# Minibinder variants against a DUF3168 protein

The target was a DUF3168 domain-containing protein from Enterobacterales.

Target sequence: MILEAFTKYLESKGVGKIGKDLFCHYMPPKIPRGYLVMSPSDGIKIDSELKGYYQDIFPFMIRAESIGKVNQLSNVVMEHLSVRDIEINGVYFNLIQVITLPTIYPQNDGGSFEAGVVIEFSCYLK

Starting minibinder: GRVNINDMMKALRQFAKEEKDDEFVFIAEQLLNQAQELVKEAKSLEEADRIMNDVLEEYRKGAPDFYKSLMEMYRRLN

A model of the two together, with the target as the first chain:
Amino acid sequence: MILEAFTKYLESKGVGKIGKDLFCHYMPPKIPRGYLVMSPSDGIKIDSELKGYYQDIFPFMIRAESIGKVNQLSNVVMEHLSVRDIEINGVYFNLIQVITLPTIYPQNDGGSFEAGVVIEFSCYLK
Amino acid sequence: GRVNINDMMKALRQFAKEEKDDEFVFIAEQLLNQAQELVKEAKSLEEADRIMNDVLEEYRKGAPDFYKSLMEMYRRLN
Repeated sequence: MILEAFTKYLESKGVGKIGKDLFCHYMPPKIPRGYLVMSPSDGIKIDSELKGYYQDIFPFMIRAESIGKVNQLSNVVMEHLSVRDIEINGVYFNLIQVITLPTIYPQNDGGSFEAGVVIEFSCYLK
Repeated sequence: GRVNINDMMKALRQFAKEEKDDEFVFIAEQLLNQAQELVKEAKSLEEADRIMNDVLEEYRKGAPDFYKSLMEMYRRLN
């Protein structure tokens, strides 16, 4: 719901097409270029007292066929990863912001290179 | 087993309707979008089927719980 709404927001901004070069939860290794909105390992935390309010972090991955291209795509996409007061799919995001610089990871099983950033958010579910 | 892409798209639509795990629903919708593009871009249905099976093998390796649940739906419908 929450990560999926952010993924749909990125599609609406022209970042990519869901299922082609923009993914949530899983991106097949053979896809050579694109973006992945990742779930945190333990899921998004639930506050037992503040129903419908969520505040957490999640990884965002950029993949491309070279380190140079990964850096290029990282620079371009970063302007879309920090935003306030947007609503999509019944999710009202007070804040979405990148809180780390890109970290380059080793070449993946499909032969591509990846960079990761950490995104912080807060939101209400309507 | 090898799957037919049209039957797999049908299974993906039904899976997305019935599945309660929101992550699995979104992954199924992503895969359905990917399959729809394969049908448009492939030279033949045989090529689309072949590529779809290669894609499904990636899901079997990288998202095994999703793959297992999806294939249960596929087998139920076929």

All structures and outcomes here were predicted by a model, and none was tested experimentally.

Variant 1. The mutation p.Glu58Gln, in the binder's third helix, made binding more likely, by the model. Like the glutamate, Gln58 lay against target Pro28, Pro29 and Lys30 and made a backbone hydrogen bond to target Tyr26. An amide can also donate a hydrogen bond, which may explain a new one to the backbone of Lys30. Binder Asp54 gained a salt bridge with that lysine too. This became the working design.

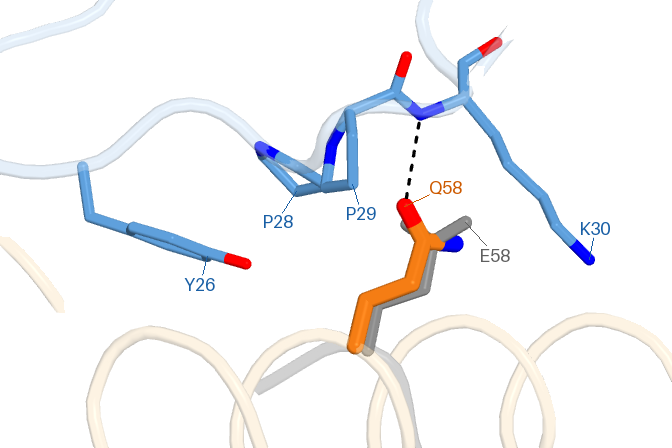
The site of p.Glu58Gln, with the old side chain gray, the new one orange, and target Tyr26, Pro28, Pro29 and Lys30 blue. The close-ups each come from a single predicted structure, whose polar contacts are dashed; the discussion ignores those that don't recur across predictions.

Variant 2. With p.Phe26Asp in the second helix, a far weaker binder was expected. The phenyl ring had rested against target Glu4, Thr7, Lys8, Ile18 and Cys24, and without it the model could not place the binder reliably. A small, charged group probably suited this partly nonpolar patch poorly.

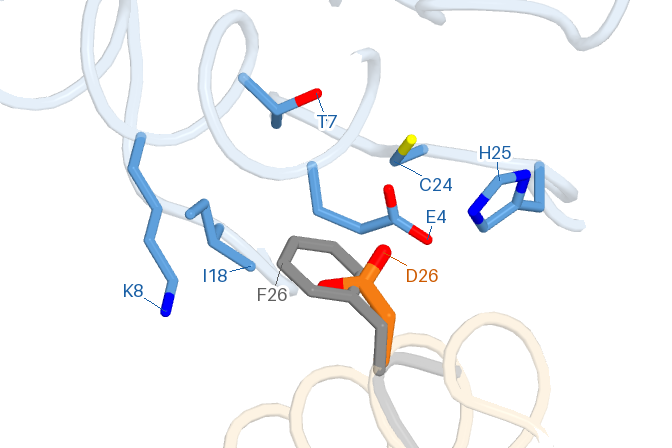
The p.Phe26Asp variant overlaid on the earlier pose, near target Glu4, Thr7, Ile18 and Cys24.

Variant 3. Pairing p.Gln58Ile with p.Tyr59Trp in the third helix left the design much less likely to bind, by the model. No dependable complex emerged. Isoleucine lacks Gln58's hydrogen-bonding amide, and tryptophan may have been too bulky where Tyr59 had met target Tyr26 and Pro28. Either could have been responsible.

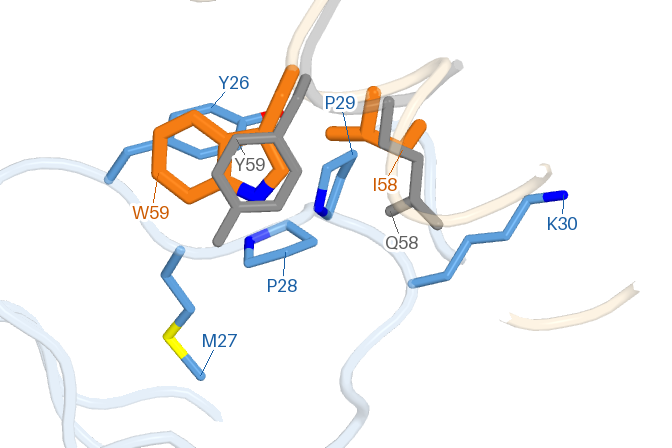
Mutations p.Gln58Ile and p.Tyr59Trp superimposed on the earlier pose, beside target Tyr26 through Lys30.

Variant 4. The second-helix mutation p.Asn33Asp was expected to weaken binding. Asn33 had hydrogen-bonded to the backbone of target Ile18, whereas aspartate only grazed Ile18 and Gly19. Losing the amide's donor probably cost that bond, and a new contact between binder Gln34 and target Gly19 did not compensate.

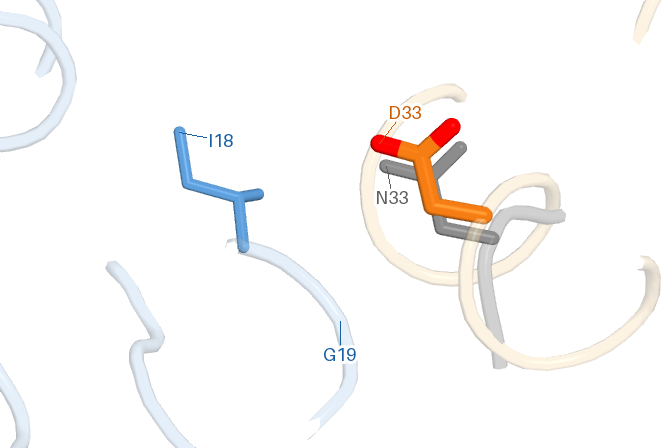
A view of p.Asn33Asp with target Ile18 and Gly19.

Variant 5. Combining p.Asp22Leu in the second helix with p.Tyr59Met in the third made binding far less likely, by the model. Asp22 had touched target Met1, and Tyr59 had leaned on target Tyr26 and Pro28. The variant's placement was uncertain. Loss of the aromatic ring was a plausible cause, but it was not tested alone.

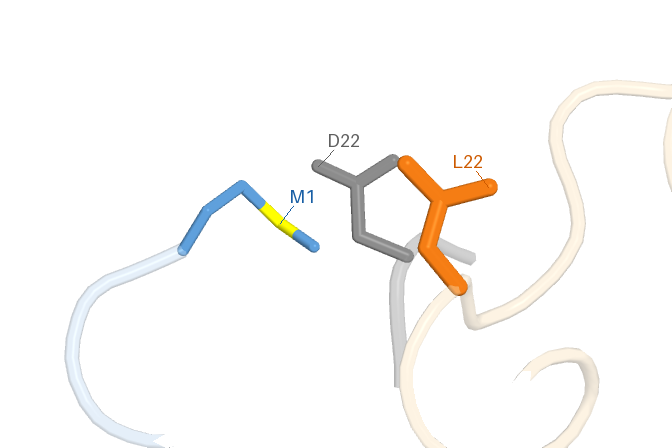
Mutation p.Asp22Leu laid over the earlier pose, next to target Met1.

Variant 6. A much weaker binder was predicted for p.Glu23Gln with p.Phe26Thr, both in the second helix. Gln23 preserved the contact with target His25. Thr26, however, reached only target Cys24 and His25, giving up Glu4, Thr7, Lys8 and Ile18. That suggested the smaller side chain was costly, although the charge change at position 23 could have contributed.

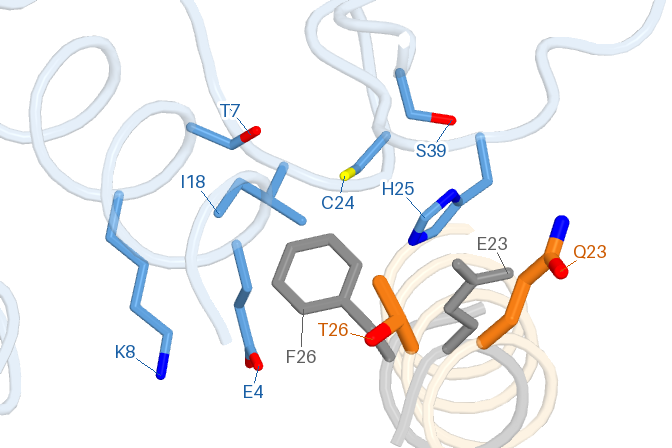
Mutations p.Phe26Thr and p.Glu23Gln among target Glu4, Thr7, Ile18, Cys24 and His25.

Variant 7. On its own, p.Phe26Met lowered the modelled likelihood of binding. Methionine kept most of the ring's target partners, trading Lys8 for His25, while binder Gln34 picked up target Gly19. A long, nonpolar chain apparently covered this patch better than aspartate, yet less well than a flat, rigid ring.

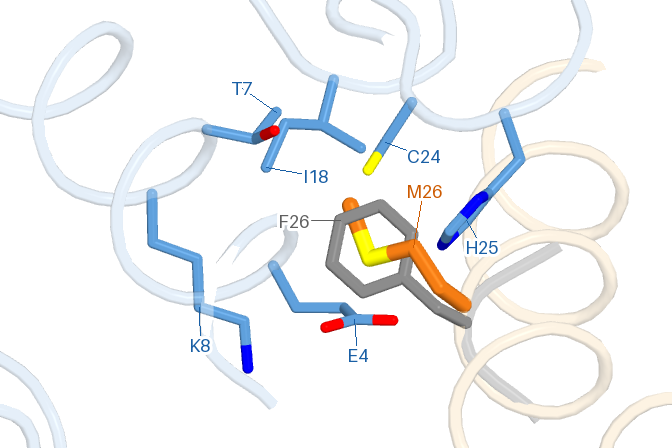
A view of p.Phe26Met with target Glu4, Thr7, Lys8, Ile18, Cys24 and His25.

Variant 8. Together, p.Glu23Arg and p.Phe26Leu were expected to give a weaker binder. Arg23 stayed against target His25 and added a backbone hydrogen bond to target Glu4. Binder Glu29 formed a salt bridge with target Lys8, and binder Gln34 met target Gly19. Leu26 retained target Glu4, Ile18 and Cys24 but lost Thr7 and Lys8, so the additions seemingly could not replace the ring's coverage.

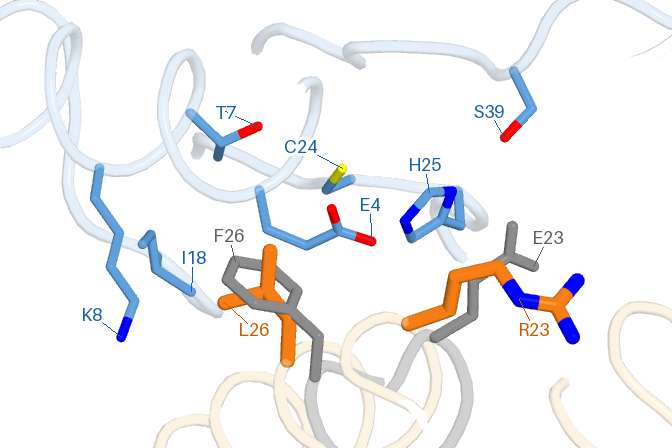
Mutations p.Phe26Leu and p.Glu23Arg beside target Glu4, Lys8, Ile18, Cys24 and His25.

Variant 9. In the loop after the third helix, p.Ala63Trp made the design less likely to bind, by the model. Tryptophan kept alanine's contact with target Tyr26 and extended to His25, while binder Gln34 and Glu37 gained target Gly19 and Lys20, respectively. These added contacts did not explain the decline.

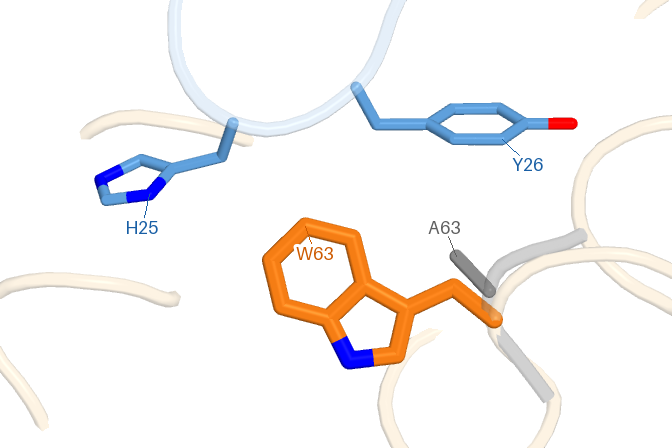
The site of p.Ala63Trp, with target His25 and Tyr26.

Variant 10. The second-helix pair p.Gln30Lys and p.Glu37Phe was predicted to bind far more weakly. Gln30 had nestled against target Ile18 and Phe23 and hydrogen-bonded to the backbone of Cys24 and Tyr26, while Glu37 had formed a salt bridge with target Lys17. The model found no convincing arrangement, perhaps because both sets of polar interactions were disrupted.

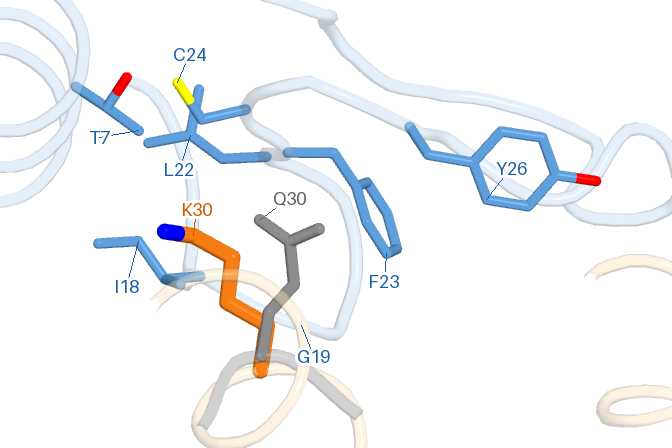
Mutation p.Gln30Lys overlaid on the earlier pose, near target Ile18, Phe23, Cys24 and Tyr26.

Variant 11. With p.Gln30Val alone, binding became much less likely, by the model. The binder had no well-defined position, showing that a change at this one site could unsettle the prediction. Valine is short and its side chain cannot hydrogen-bond, so it presumably left the backbone of target Cys24 and Tyr26 without a partner.

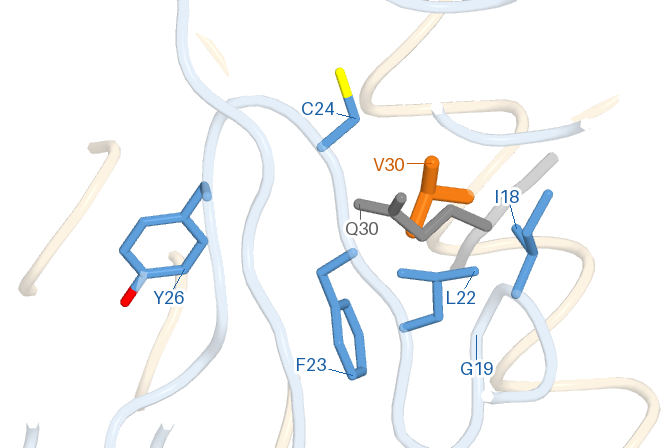
A view of p.Gln30Val with target Ile18, Phe23, Cys24 and Tyr26.

Variant 12. Mutations p.Asp22Ala and p.Tyr59Glu gave what was expected to be a far weaker binder. The earlier contacts, with target Met1 and with target Tyr26 and Pro28, could not be assessed in the unreliable complex. A carboxylate seemed a poor substitute for tyrosine against two rings, though the loss of Asp22 again clouded the cause.

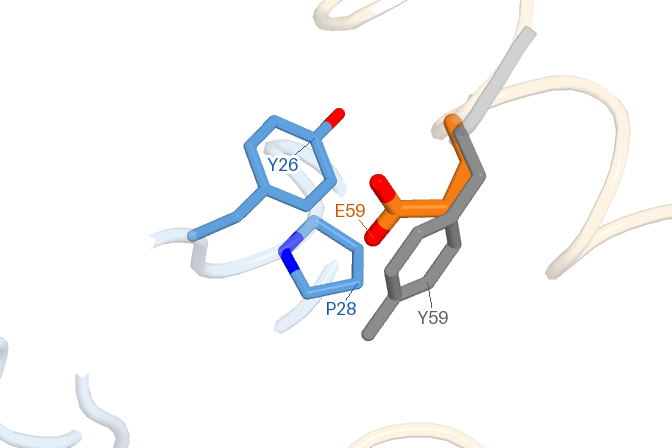
Mutation p.Tyr59Glu superimposed on the earlier pose, with target Tyr26 and Pro28.

Variant 13. Introducing p.Gln30Met and p.Tyr59Val sharply reduced the modelled likelihood of binding. No trustworthy binding mode remained. Methionine has roughly glutamine's reach but no amide for the target backbone, and valine offers target Tyr26 and Pro28 less surface than tyrosine. Both losses may have mattered.

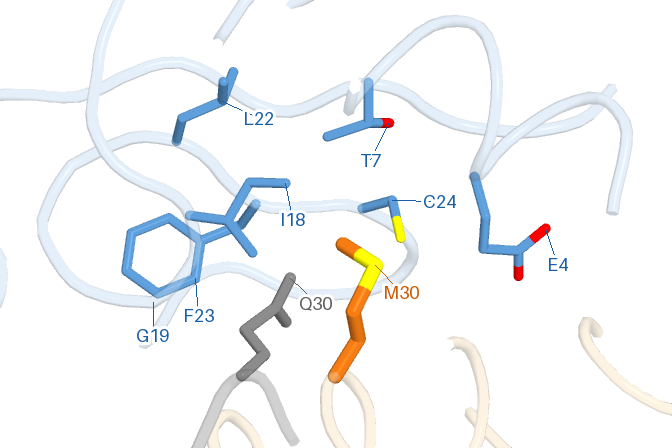
The site of p.Gln30Met, with target Ile18, Phe23 and Cys24.

Variant 14. Combining p.Ile27Leu in the second helix with p.Ala63Met in the loop was expected to strengthen binding. The partners stayed the same: target His25 for position 27 and target Tyr26 for position 63. The new side chains may have fitted those rings more snugly, but the contacts showed no clear reason, and neither mutation could be credited alone. Both entered the working design.

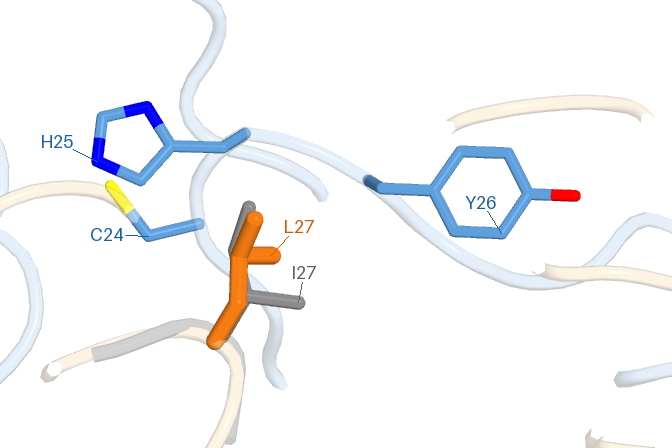
A view of p.Ile27Leu with target Cys24, His25 and Tyr26.

Variant 15. The design carrying p.Tyr59Gly and p.Met63Trp was far less likely to bind, by the model. Both old side chains had touched target Tyr26, with Tyr59 also meeting Pro28, and the variant could not be positioned with confidence. Glycine removed the ring and may have loosened the helix, while tryptophan at 63 had already fared worse than alanine.

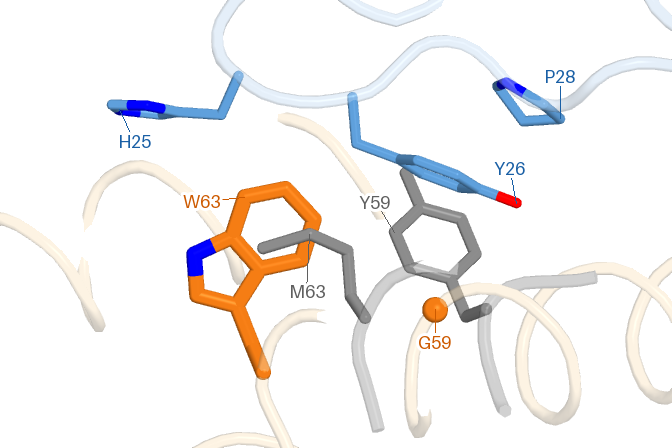
Mutations p.Met63Trp and p.Tyr59Gly near target His25, Tyr26 and Pro28.

Variant 16. Late in the second helix, p.Glu37Gly and p.Glu41Lys led to weaker predicted binding. Gly37 lost the salt bridge to target Lys17. Position 41, previously just brushing target Lys20, now put a positive charge near it. Binder Lys40 no longer sat close to Lys17, but overall these target lysines appeared to prefer acidic neighbors.

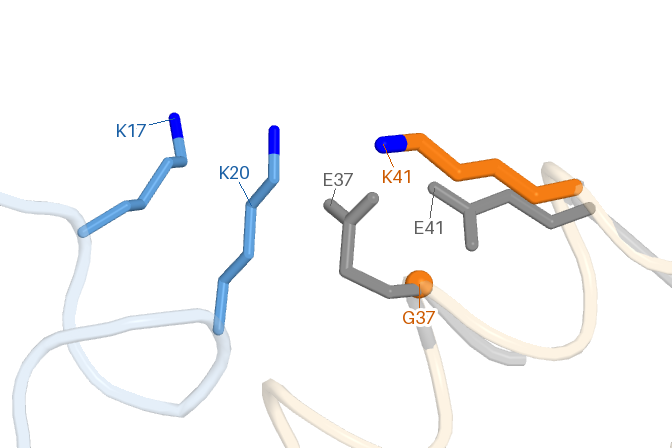
Mutations p.Glu41Lys and p.Glu37Gly with target Lys17 and Lys20.

Variant 17. With p.Gln34Leu in the second helix and p.Asp54Glu in the third, the design was more likely to bind, by the model. Gln34 had touched target Gly19, whereas leucine settled against the nonpolar target residues Phe23, Pro28 and Ile31. Glu54 kept the salt bridge to target Lys30 but lost its other contact there. Binder Val55 gained target Pro28 and Lys30, and binder Glu37 gained target Lys20. Hydrophobic burial was a plausible benefit, though the mutations were not separated. The working design took both.

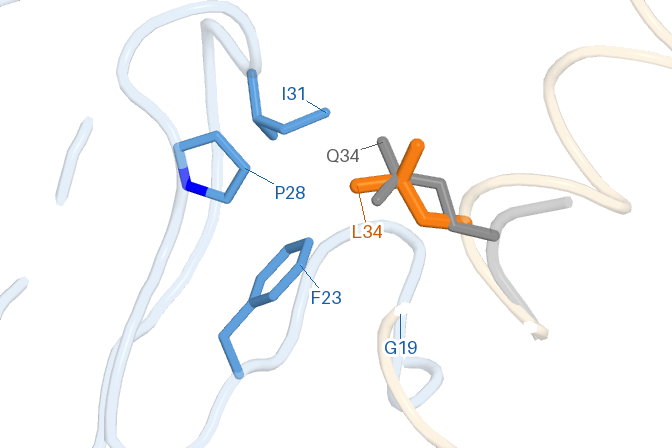
The site of p.Gln34Leu, with target Gly19, Phe23, Pro28 and Ile31.

Variant 18. Mutations p.Leu27Tyr and p.Gln30Tyr were expected to make a much weaker binder. The model settled on no reliable complex. Two large rings, a helical turn apart, may have crowded target His25 and removed Gln30's hydrogen bonds to the backbone on either side of it.

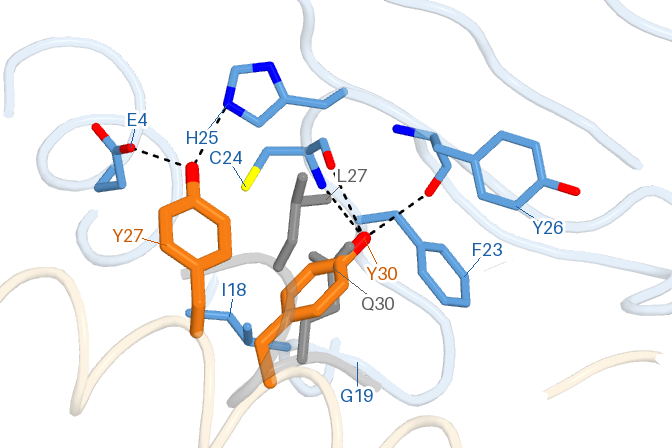
Mutations p.Gln30Tyr and p.Leu27Tyr beside target Ile18 and Phe23 through Tyr26.

The best design was variant 17, which carried p.Ile27Leu, p.Gln34Leu, p.Asp54Glu, p.Glu58Gln and p.Ala63Met. By the model, it was far more likely to bind than the starting design, and its interface was predicted with confidence.

Final sequence: GRVNINDMMKALRQFAKEEKDDEFVFLAEQLLNLAQELVKEAKSLEEADRIMNEVLEQYRKGMPDFYKSLMEMYRRLN

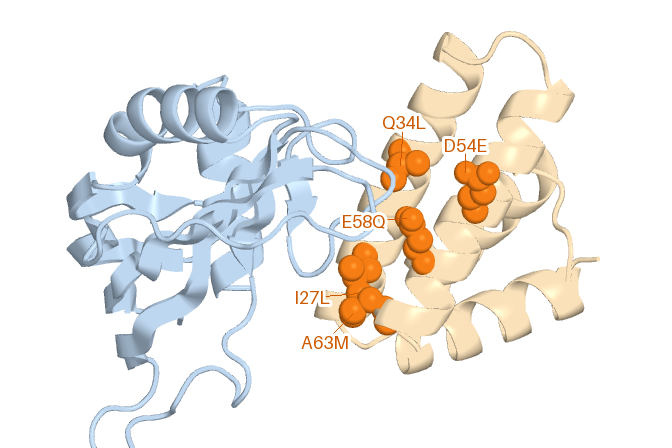
The final complex, with the target pale blue, the binder pale orange and side chains that differ from the start as orange spheres.

For this target, the predictions favored a binder built around Phe26 and Gln30: an aromatic ring covering target Thr7, Ile18 and Cys24, and an amide bonding to the backbone of target Cys24 and Tyr26. They also favored keeping binder Tyr59 against target Tyr26 and Pro28, although it was only ever changed alongside another residue. At binder positions 33 and 58, amides that bonded to the target backbone did better than the corresponding acids.

Around that core, the favored design had nonpolar, nonaromatic side chains at 27, 34 and 63, and acids at 37 and 54 facing target Lys17 and Lys30, with the evidence coming mostly from paired mutations. The predictions argued against shrinking or charging position 26, replacing Gln30 or Tyr59, putting tryptophan at 63, or adding positive charge near target Lys20.